How can a binder cover a surface where exposed hydrophobic side chains lie among acids, bases and the polar backbone of a loop? That is the problem posed by this site on the Spo0A C-terminal domain-containing protein from Lachnospiraceae. The binder is a nanobody, and numbering runs sequentially along each chain.

Target: MDEIHKLLWRIGLRPNYVGYHYLAYAIKLVTEDETYLFNVTKRLYPEIASHSGTKVKNVERAIRSLITNYWDQFGGSYLSHLFGCPIVTKPYTREFIAILANILKLNTYV

Starting nanobody: QVQLQESGGGLVQAGGSLRLSCAASGYTFSINLMGWYRQAPGKEREFVAAIFRAGLTFYADSVKGRFTISRDNAKNTVYLQMNSLKPEDTAVYYCAAATDDDLEYDYWGQGTQVTVSS

Predicted structure:
């Protein structure tokens, strides 16, 4: 969790965003088991919702809104630099989570 | 409207290789995620591999190190290089594409049979 929070702060995300903690937990789950990315509605969001004491729809909406706000504010330039490849269009939720998990994996503390 | 067409399936001996292709048509720039699933007789369809438009790849544990997914974004075509094939890999292989953030895969191909003999 410390490395996840460090990354989120590094790219400009702060805990005051609706969905910040949902996103952090999503990244944790994906780094532990990548198959969460391909079972989003059946596993990933339900597990985040259960962990957070909320509904699946709330998790989905909050993360999507956070990504949209992030992209509108920062675009893809710095994220592309960290990822090592161009990210020229706003990533979908699944892809955004996957990119961040990949960045953590490539850093020294995978 | 996206249409997916798989090719490259067939019969191969254990230890052999096959390369599957899946071409997407329908003039869309929104194919963000393409992947391969497979279904053996009497079993549920299972994830094999996926690749995002940005090039990030994912594999089921059962195929890691043996299968390689790749894509040609200019052609909206995804490939699955299958090496060191085992009889357990016998299945109908389906190409899948997701164009929307909130949906599972939106589009599926008709499937191509891969049979691995002992």
């Amino acid at each position: 969790m410390d490395e996840i929070h460090k990354l989120l702060w590094r790219i400009g995300l702060r805990p005051n965003y609706v969905g910040y903690h949902y996103l952090a937990y999503a990244i944790k789950l994906v780094t532990e088991d990548e198959t969460y990315l391909f079972n989003v509605t059946k596993r990933l969001y339900p597990e985040i919702a259960s962990h957070s004491g909320t509904k699946v729809k709330n998790v989905e909406r909050a993360i999507r809104s956070l990504i949209t706000n992030y992209w509108d504010q920062f675009g893809g330039s710095y994220l592309s630099h960290l990822f090592g490849c161009p990210i020229v269009t706003k990533p979908y939720t699944r892809e955004f989570i996957a990119i961040l998990a990949n960045i953590l994996k490539l850093n020294t503390y995978v | 409207q996206v249409q997916l067409q798989e090719s490259g399936g067939g019969l191969v001996q254990a230890g052999g290789s096959l390369r599957l292709s899946c071409a997407a048509s329908g003039y869309t720039f929104s194919i963000n995620l393409m992947g391969w699933y497979r279904q053996a007789p009497g079993k549920e369809r299972e994830f094999v591999a996926a690749i995002f438009r940005a090039g990030l790849t994912f594999y089921a544990d059962s195929v890691k190190g043996r299968f390689t997914i790749s894509r040609d974004n200019a052609k909206n075509t995804v490939y699955l290089q299958m090496n060191s094939l085992k009889p357990e890999d016998t299945a109908v292989y389906y190409c899948a594409a997701a164009t929307d953030d909130d949906l599972e895969y939106d589009y599926w191909g008709q499937g191509t049979q891969v049979t691995v003999s002992s």

All structures and outcomes here come from computed predictions, with no affinity measured. Each mutant is made from the parent, the best design so far, and compared with it. Edits are always in the binder.

## Mutant 1

What do L33→I in CDR1 and D102→E in CDR3 do?

Prediction: The mutant ranks level with the parent, which stays. I33 retains target R94 but loses F38, which binder F52 picks up. Either acid at 102 forms a salt bridge with target R64 while lying near the like-charged E60.

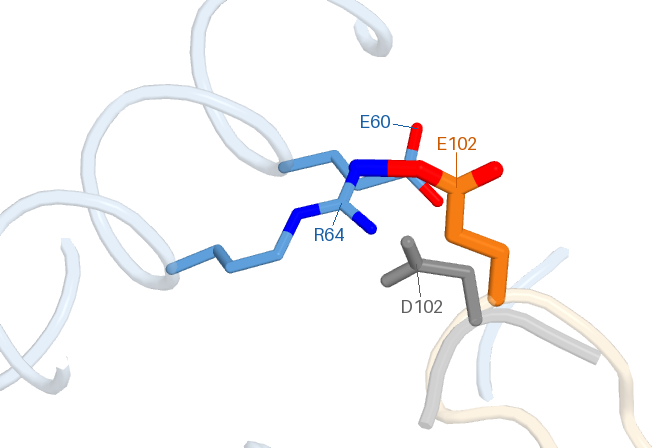
D102→E beside target E60 and R64, with the old side chain gray, the new one orange and target residues blue. Throughout, dashed lines are the polar contacts of just the one model drawn; only those that persist from model to model count as bonds in the text.

## Mutant 2

How do the CDR3 edits L103→T and E104→D fare?

Prediction: They are expected to help, and both are carried forward. Position 103 keeps its backbone hydrogen bond to target R94. E104 bonded only to target T41, whereas D104 also packs against N39 and accepts backbone hydrogen bonds from V40 and K42. The shorter acid plausibly fits this loop better, though neither edit is tested alone.

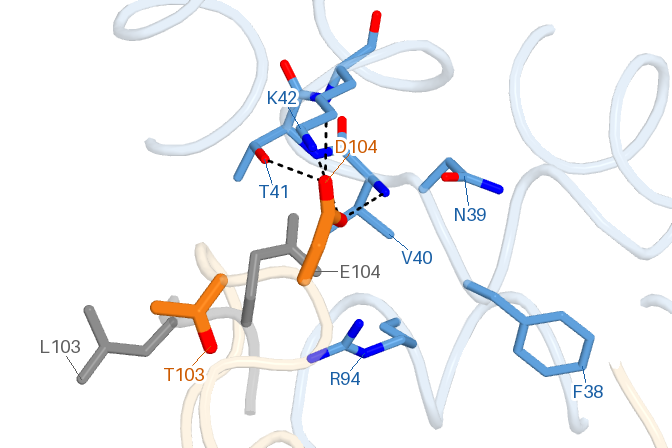
E104→D and L103→T with target F38, N39 to K42, and R94.

## Mutant 3

What follows from F52→W in CDR2?

Prediction: It ranks lower. Both rings touch target L37, R94, E95 and A98, but binder L33 loses R94 while Y105 gains F38. The larger indole may displace its neighbors without finding new partners.

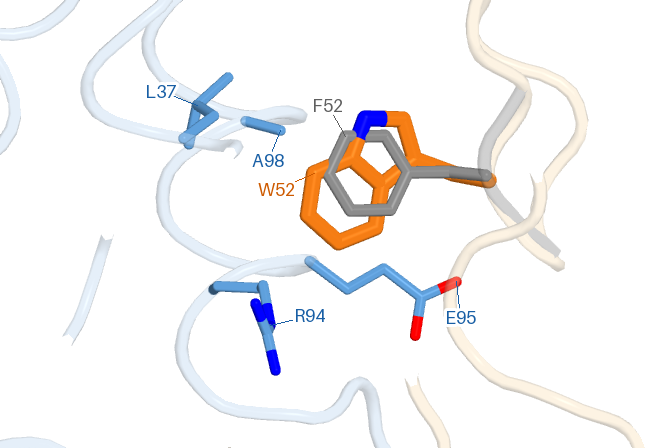
F52→W among target L37, R94, E95 and A98.

## Mutant 4

What about D102→K with T103→I?

Prediction: No real change, so the parent remains. K102 packs against target E60 but lies near R64, apparently exchanging one repulsion for another. I103 preserves the backbone bond to target R94.

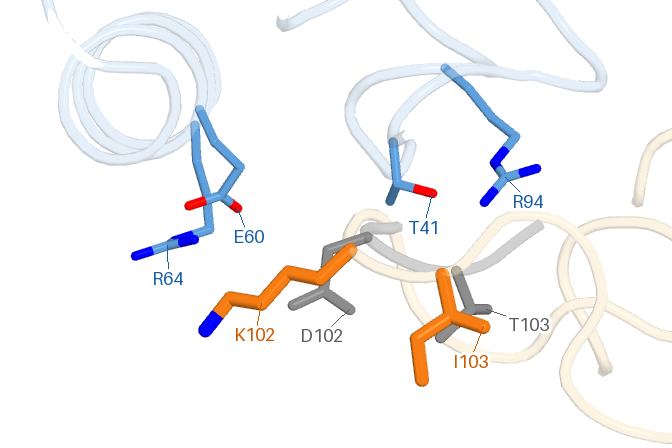
D102→K and T103→I with target T41, E60, R64 and R94.

## Mutant 5

How do L33→I and D102→E fare in the current parent?

Prediction: This time the pair ranks lower. I33 holds both target F38 and R94, and E102 gains a salt bridge to R64 while still near E60. These contacts do not explain the decline.

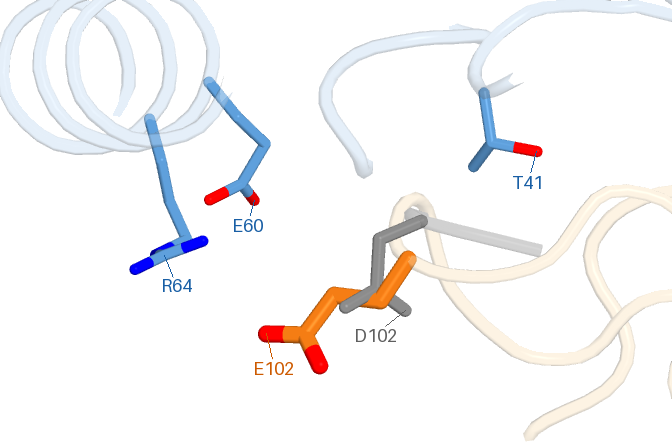
D102→E near target T41, E60 and R64.

## Mutant 6

What happens with L56→N in CDR2 and D100→N in CDR3?

Prediction: The pair is expected to hurt. L56 lay against target F83, A98 and N102, but the polar N56 reaches only F83, and binder A54 loses its backbone bond to target E95. These losses may outweigh the backbone bond N100 gains to target R94.

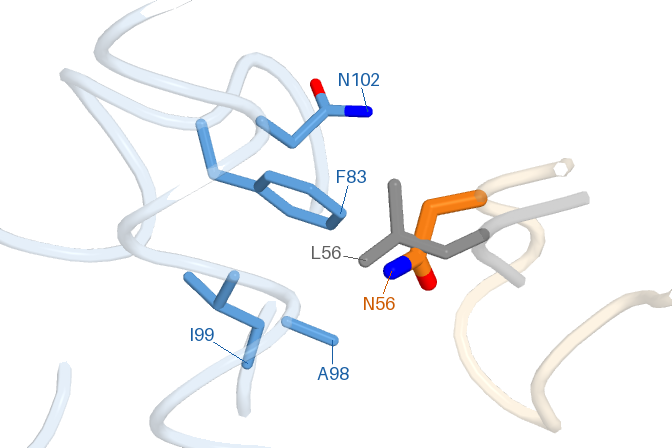
L56→N with target F83, A98, I99 and N102.

## Mutant 7

Where does L33→I with T103→S rank?

Prediction: Below the parent. I33 keeps target F38 but lets go of R94, while S103 retains its backbone bond to R94. Poorer packing at 33 is a possible cause, though serine may contribute.

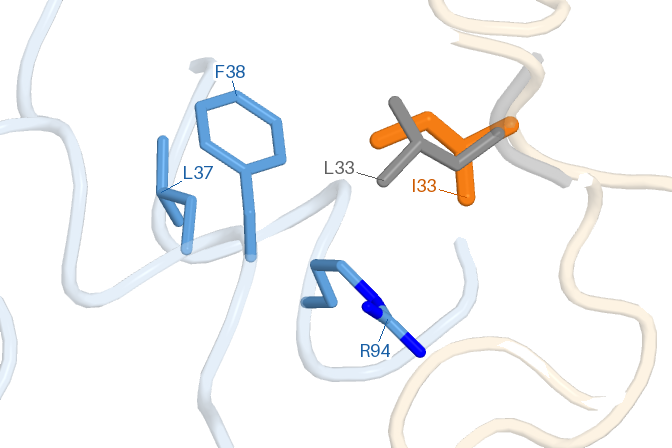
L33→I beside target L37, F38 and R94.

## Mutant 8

What comes of L33→T and L56→F?

Prediction: The mutant ranks far lower and cannot be placed reliably on the target. Threonine offers less hydrophobic surface to target F38 and R94, and phenylalanine may crowd F83, A98 and N102. Either could be responsible.

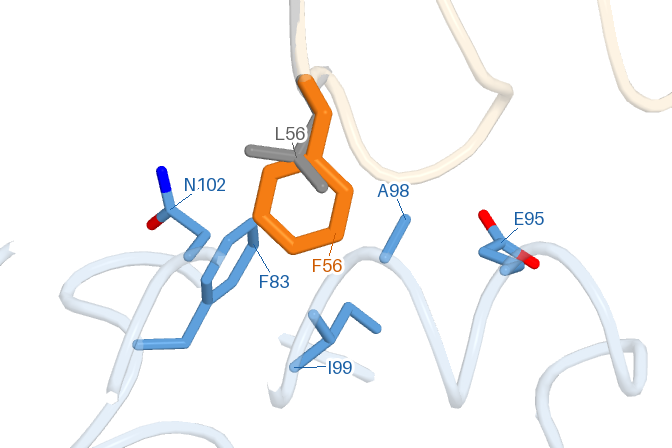
L56→F laid onto the parent's pose, with target F83, E95, A98, I99 and N102.

## Mutant 9

What does D102→T do alone?

Prediction: The ranking holds steady, and the parent is kept. Threonine removes the charge near target E60 and only grazes T41 and R64. This parent seems not to depend on an acid at 102.

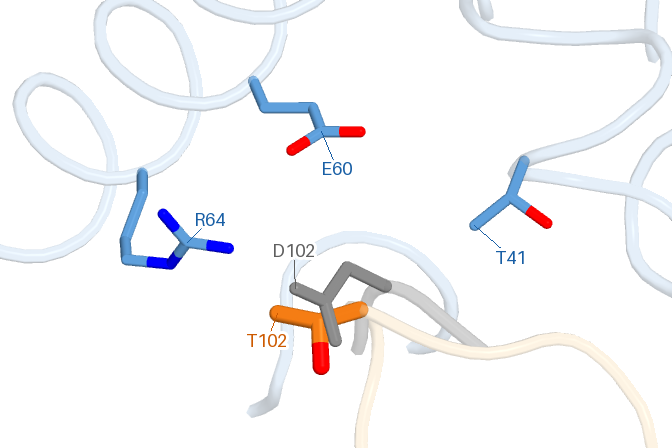
D102→T near target T41, E60 and R64.

## Mutant 10

How does CDR3 respond to D101→Q and D104→T?

Prediction: The edits are expected to hurt badly, and the model finds no dependable binding pose. D101 packed on target Y92 and hydrogen-bonded to T93, while D104 held the V40 to K42 backbone. Neutral side chains may be poorer acceptors here, but the two effects cannot be separated.

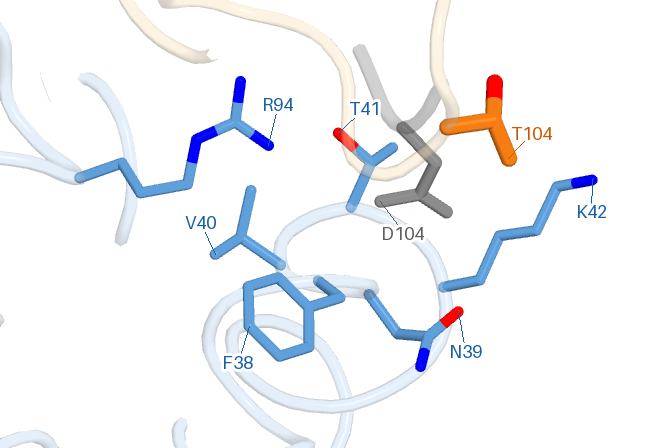
D104→T with target F38, N39 to K42, and R94.

## Mutant 11

What is the effect of L33→Y with T103→Y?

Prediction: A lower rank. Y33 keeps target F38 and R94 and adds a hydrogen bond to R94, which also gains a salt bridge from binder D104. Y103, however, loses the backbone bond to R94 and merely brushes target T41, a loss that may cancel those gains.

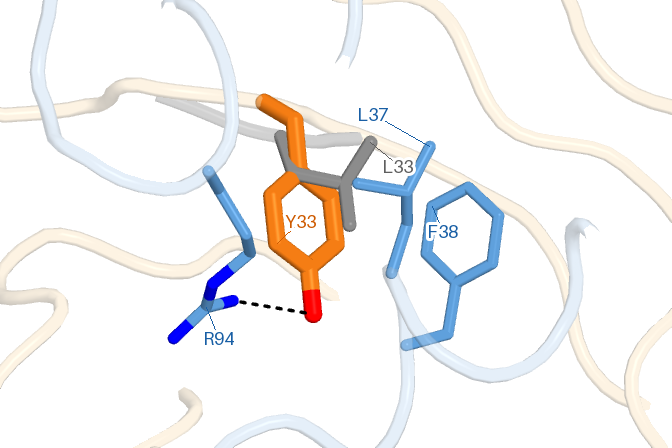
L33→Y beside target L37, F38 and R94.

## Mutant 12

What does F58→Y in CDR2 bring?

Prediction: It ranks higher and becomes the parent. The ring still rests on target E34, L37 and F38, and binder A54 gains contact with target F83. A hydroxyl may suit the polar edge near E34, although no new hydrogen bond appears.

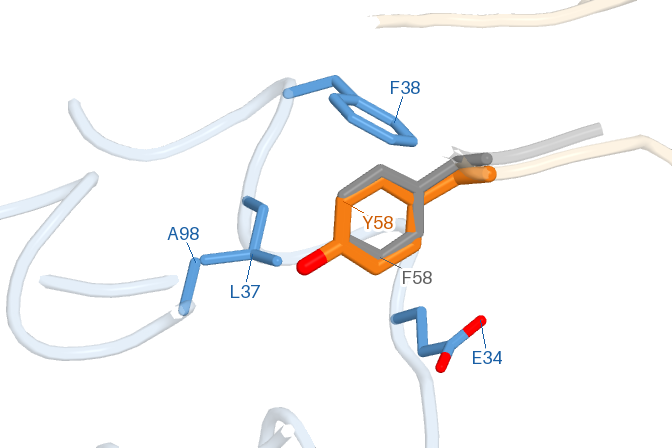
F58→Y with target E34, L37, F38 and A98.

## Mutant 13

How do L33→S and the CDR2 edit A50→P fare?

Prediction: They rank far below the parent, with the pose left uncertain. Both original residues packed against target F38. Serine removes hydrophobic cover and proline may distort the binder's strand, so either could undo that packing.

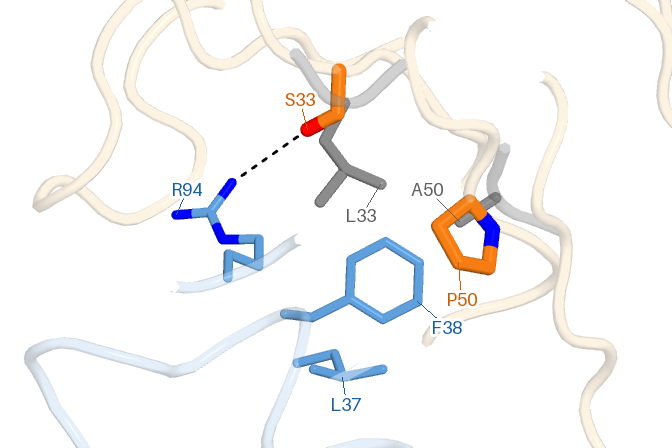
L33→S and A50→P with target L37, F38 and R94.

## Mutant 14

What if Y58→F and D104→E restore the starting residues?

Prediction: This is expected to hurt. F58 keeps target E34, L37 and F38 and adds A98, but reverses the gain of mutant 12. E104 packs on target F38 and N39 and makes a backbone bond to R94, yet gives up the bonds to V40, T41 and K42, probably a further cost.

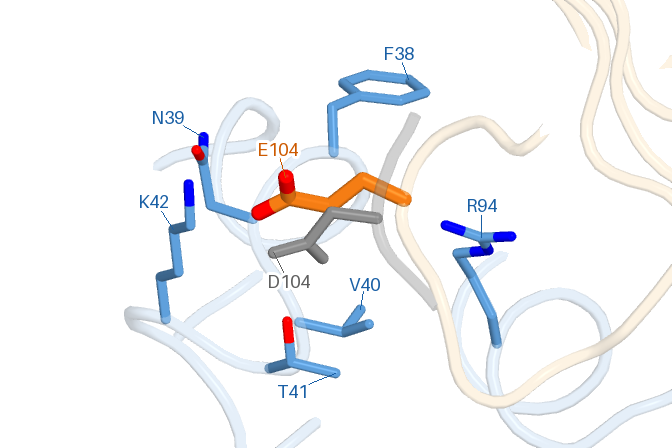
D104→E with target F38, N39 to K42, and R94.

## Mutant 15

What does Y27→W in CDR1 change?

Prediction: The rank is essentially unchanged, and the parent stays. Y27 only skimmed target Y92, and W27 has no consistent partner, suggesting that this position is peripheral.

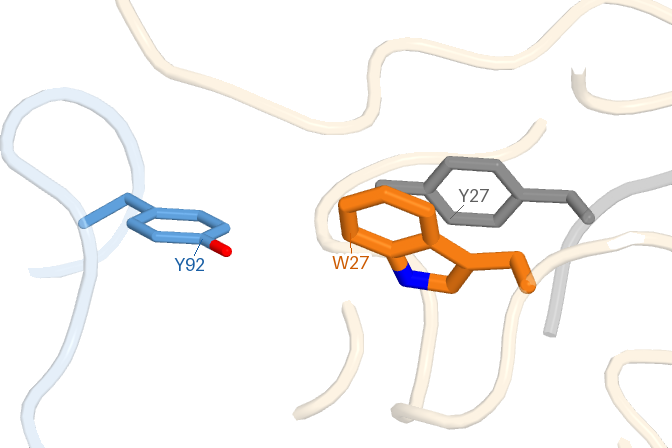
Y27→W near target Y92.

## Mutant 16

Where does T103→S with D104→E fall?

Prediction: It ranks lower. S103 keeps the backbone bond to target R94, but E104 loses the loop hydrogen bonds and scarcely reaches target K42. Binder F52 also loses target L37. Glutamate again seems too long for the loop, though serine may share the cost.

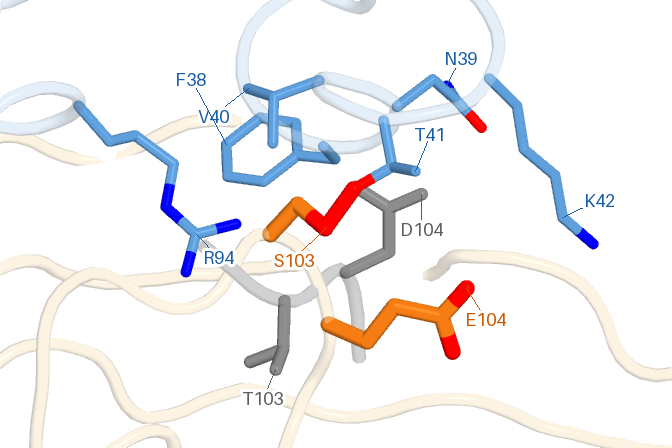
D104→E and T103→S with target F38, N39 to K42, and R94.

## Mutant 17

What results from D100→G with D101→E?

Prediction: The pair is expected to help and is carried forward. G100 preserves a backbone bond to target R94. E101 gives up bonds to the target backbone at T93 and R94, but keeps Y92 and the T93 side chain, reaches R64 and is no longer close to E60. Binder D102 gains a hydrogen bond to target Y45. Less crowding of negative charge may explain the joint gain.

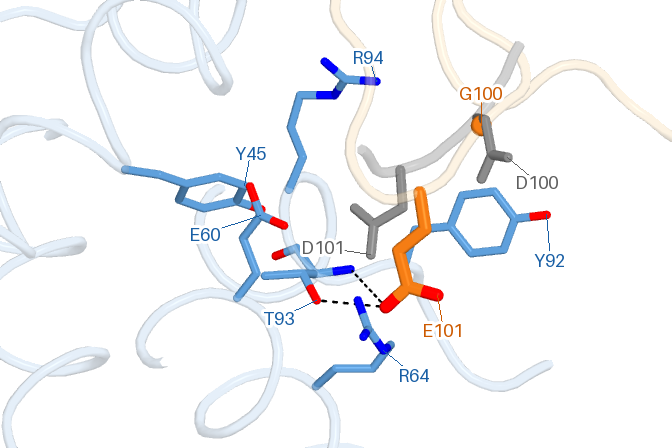
D101→E and D100→G with target Y45, E60, R64 and Y92 to R94.

## Mutant 18

How do N32→S in CDR1 and F52→L in CDR2 fare?

Prediction: The mutant ranks higher and replaces the parent. Like N32, S32 packs on target Y92 and bonds to E95. L52 keeps only target R94, dropping L37, E95 and A98. Binder Y105 gains target F38, but A54 and E101 lose hydrogen bonds and L56 loses target I99. The contacts leave this improvement unexplained.

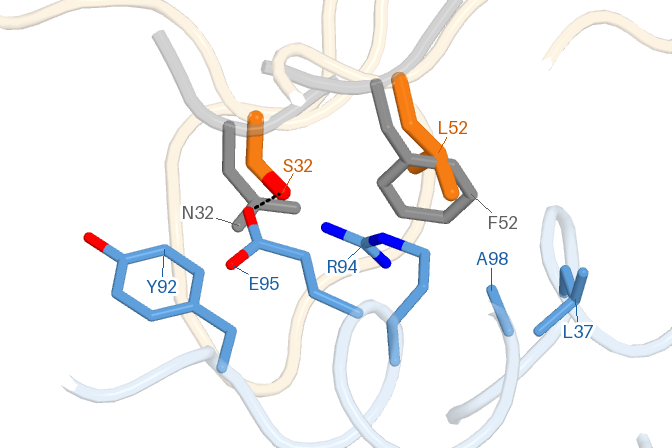
F52→L and N32→S with target L37, Y92, R94, E95 and A98.

## What this target wants

Mutant 18 is the best design overall, ranking far above the start with a confidently predicted interface. It carries N32→S, F52→L, F58→Y, D100→G, D101→E, L103→T and E104→D.

Final nanobody: QVQLQESGGGLVQAGGSLRLSCAASGYTFSISLMGWYRQAPGKEREFVAAILRAGLTYYADSVKGRFTISRDNAKNTVYLQMNSLKPEDTAVYYCAAATGEDTDYDYWGQGTQVTVSS

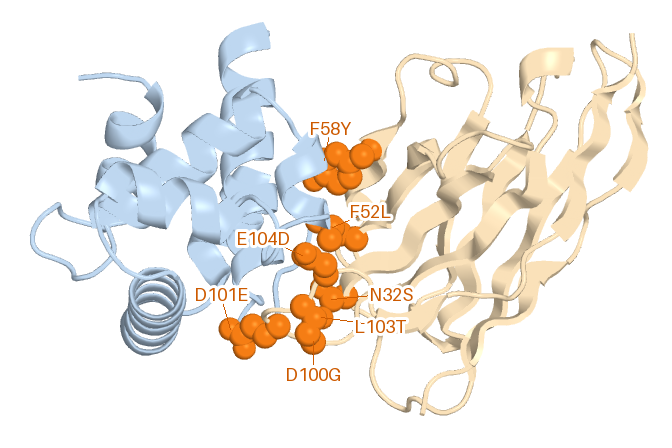
The final complex, with the target pale blue, the binder pale orange and side chains that differ from the start as orange spheres.

The predictions favor hydrophobic cover for target F38, supplied by binder L33, F47, A50, Y58 and Y105, and for target F83 and A98, where L56 sits. Tyrosine outranks phenylalanine at 58. No mutant that replaces either leucine ranks higher, though all carry a second edit. Tryptophan is disfavored at 52, while leucine there appears in the best design.

On the polar side, the predictions favor a short acid at binder 104 for the target's V40 to K42 backbone, and backbone bonds from binder 100 and 103 to target R94. Binder S32 and R53 engage target Y92 and E95, and E101 lies against R64 and Y92. Position 102, between opposite target charges, appears tolerant, and 27 matters little. The combinations most worth avoiding are small polar residues at 33 paired with F56 or P50, and the joint loss of the acids at 101 and 104.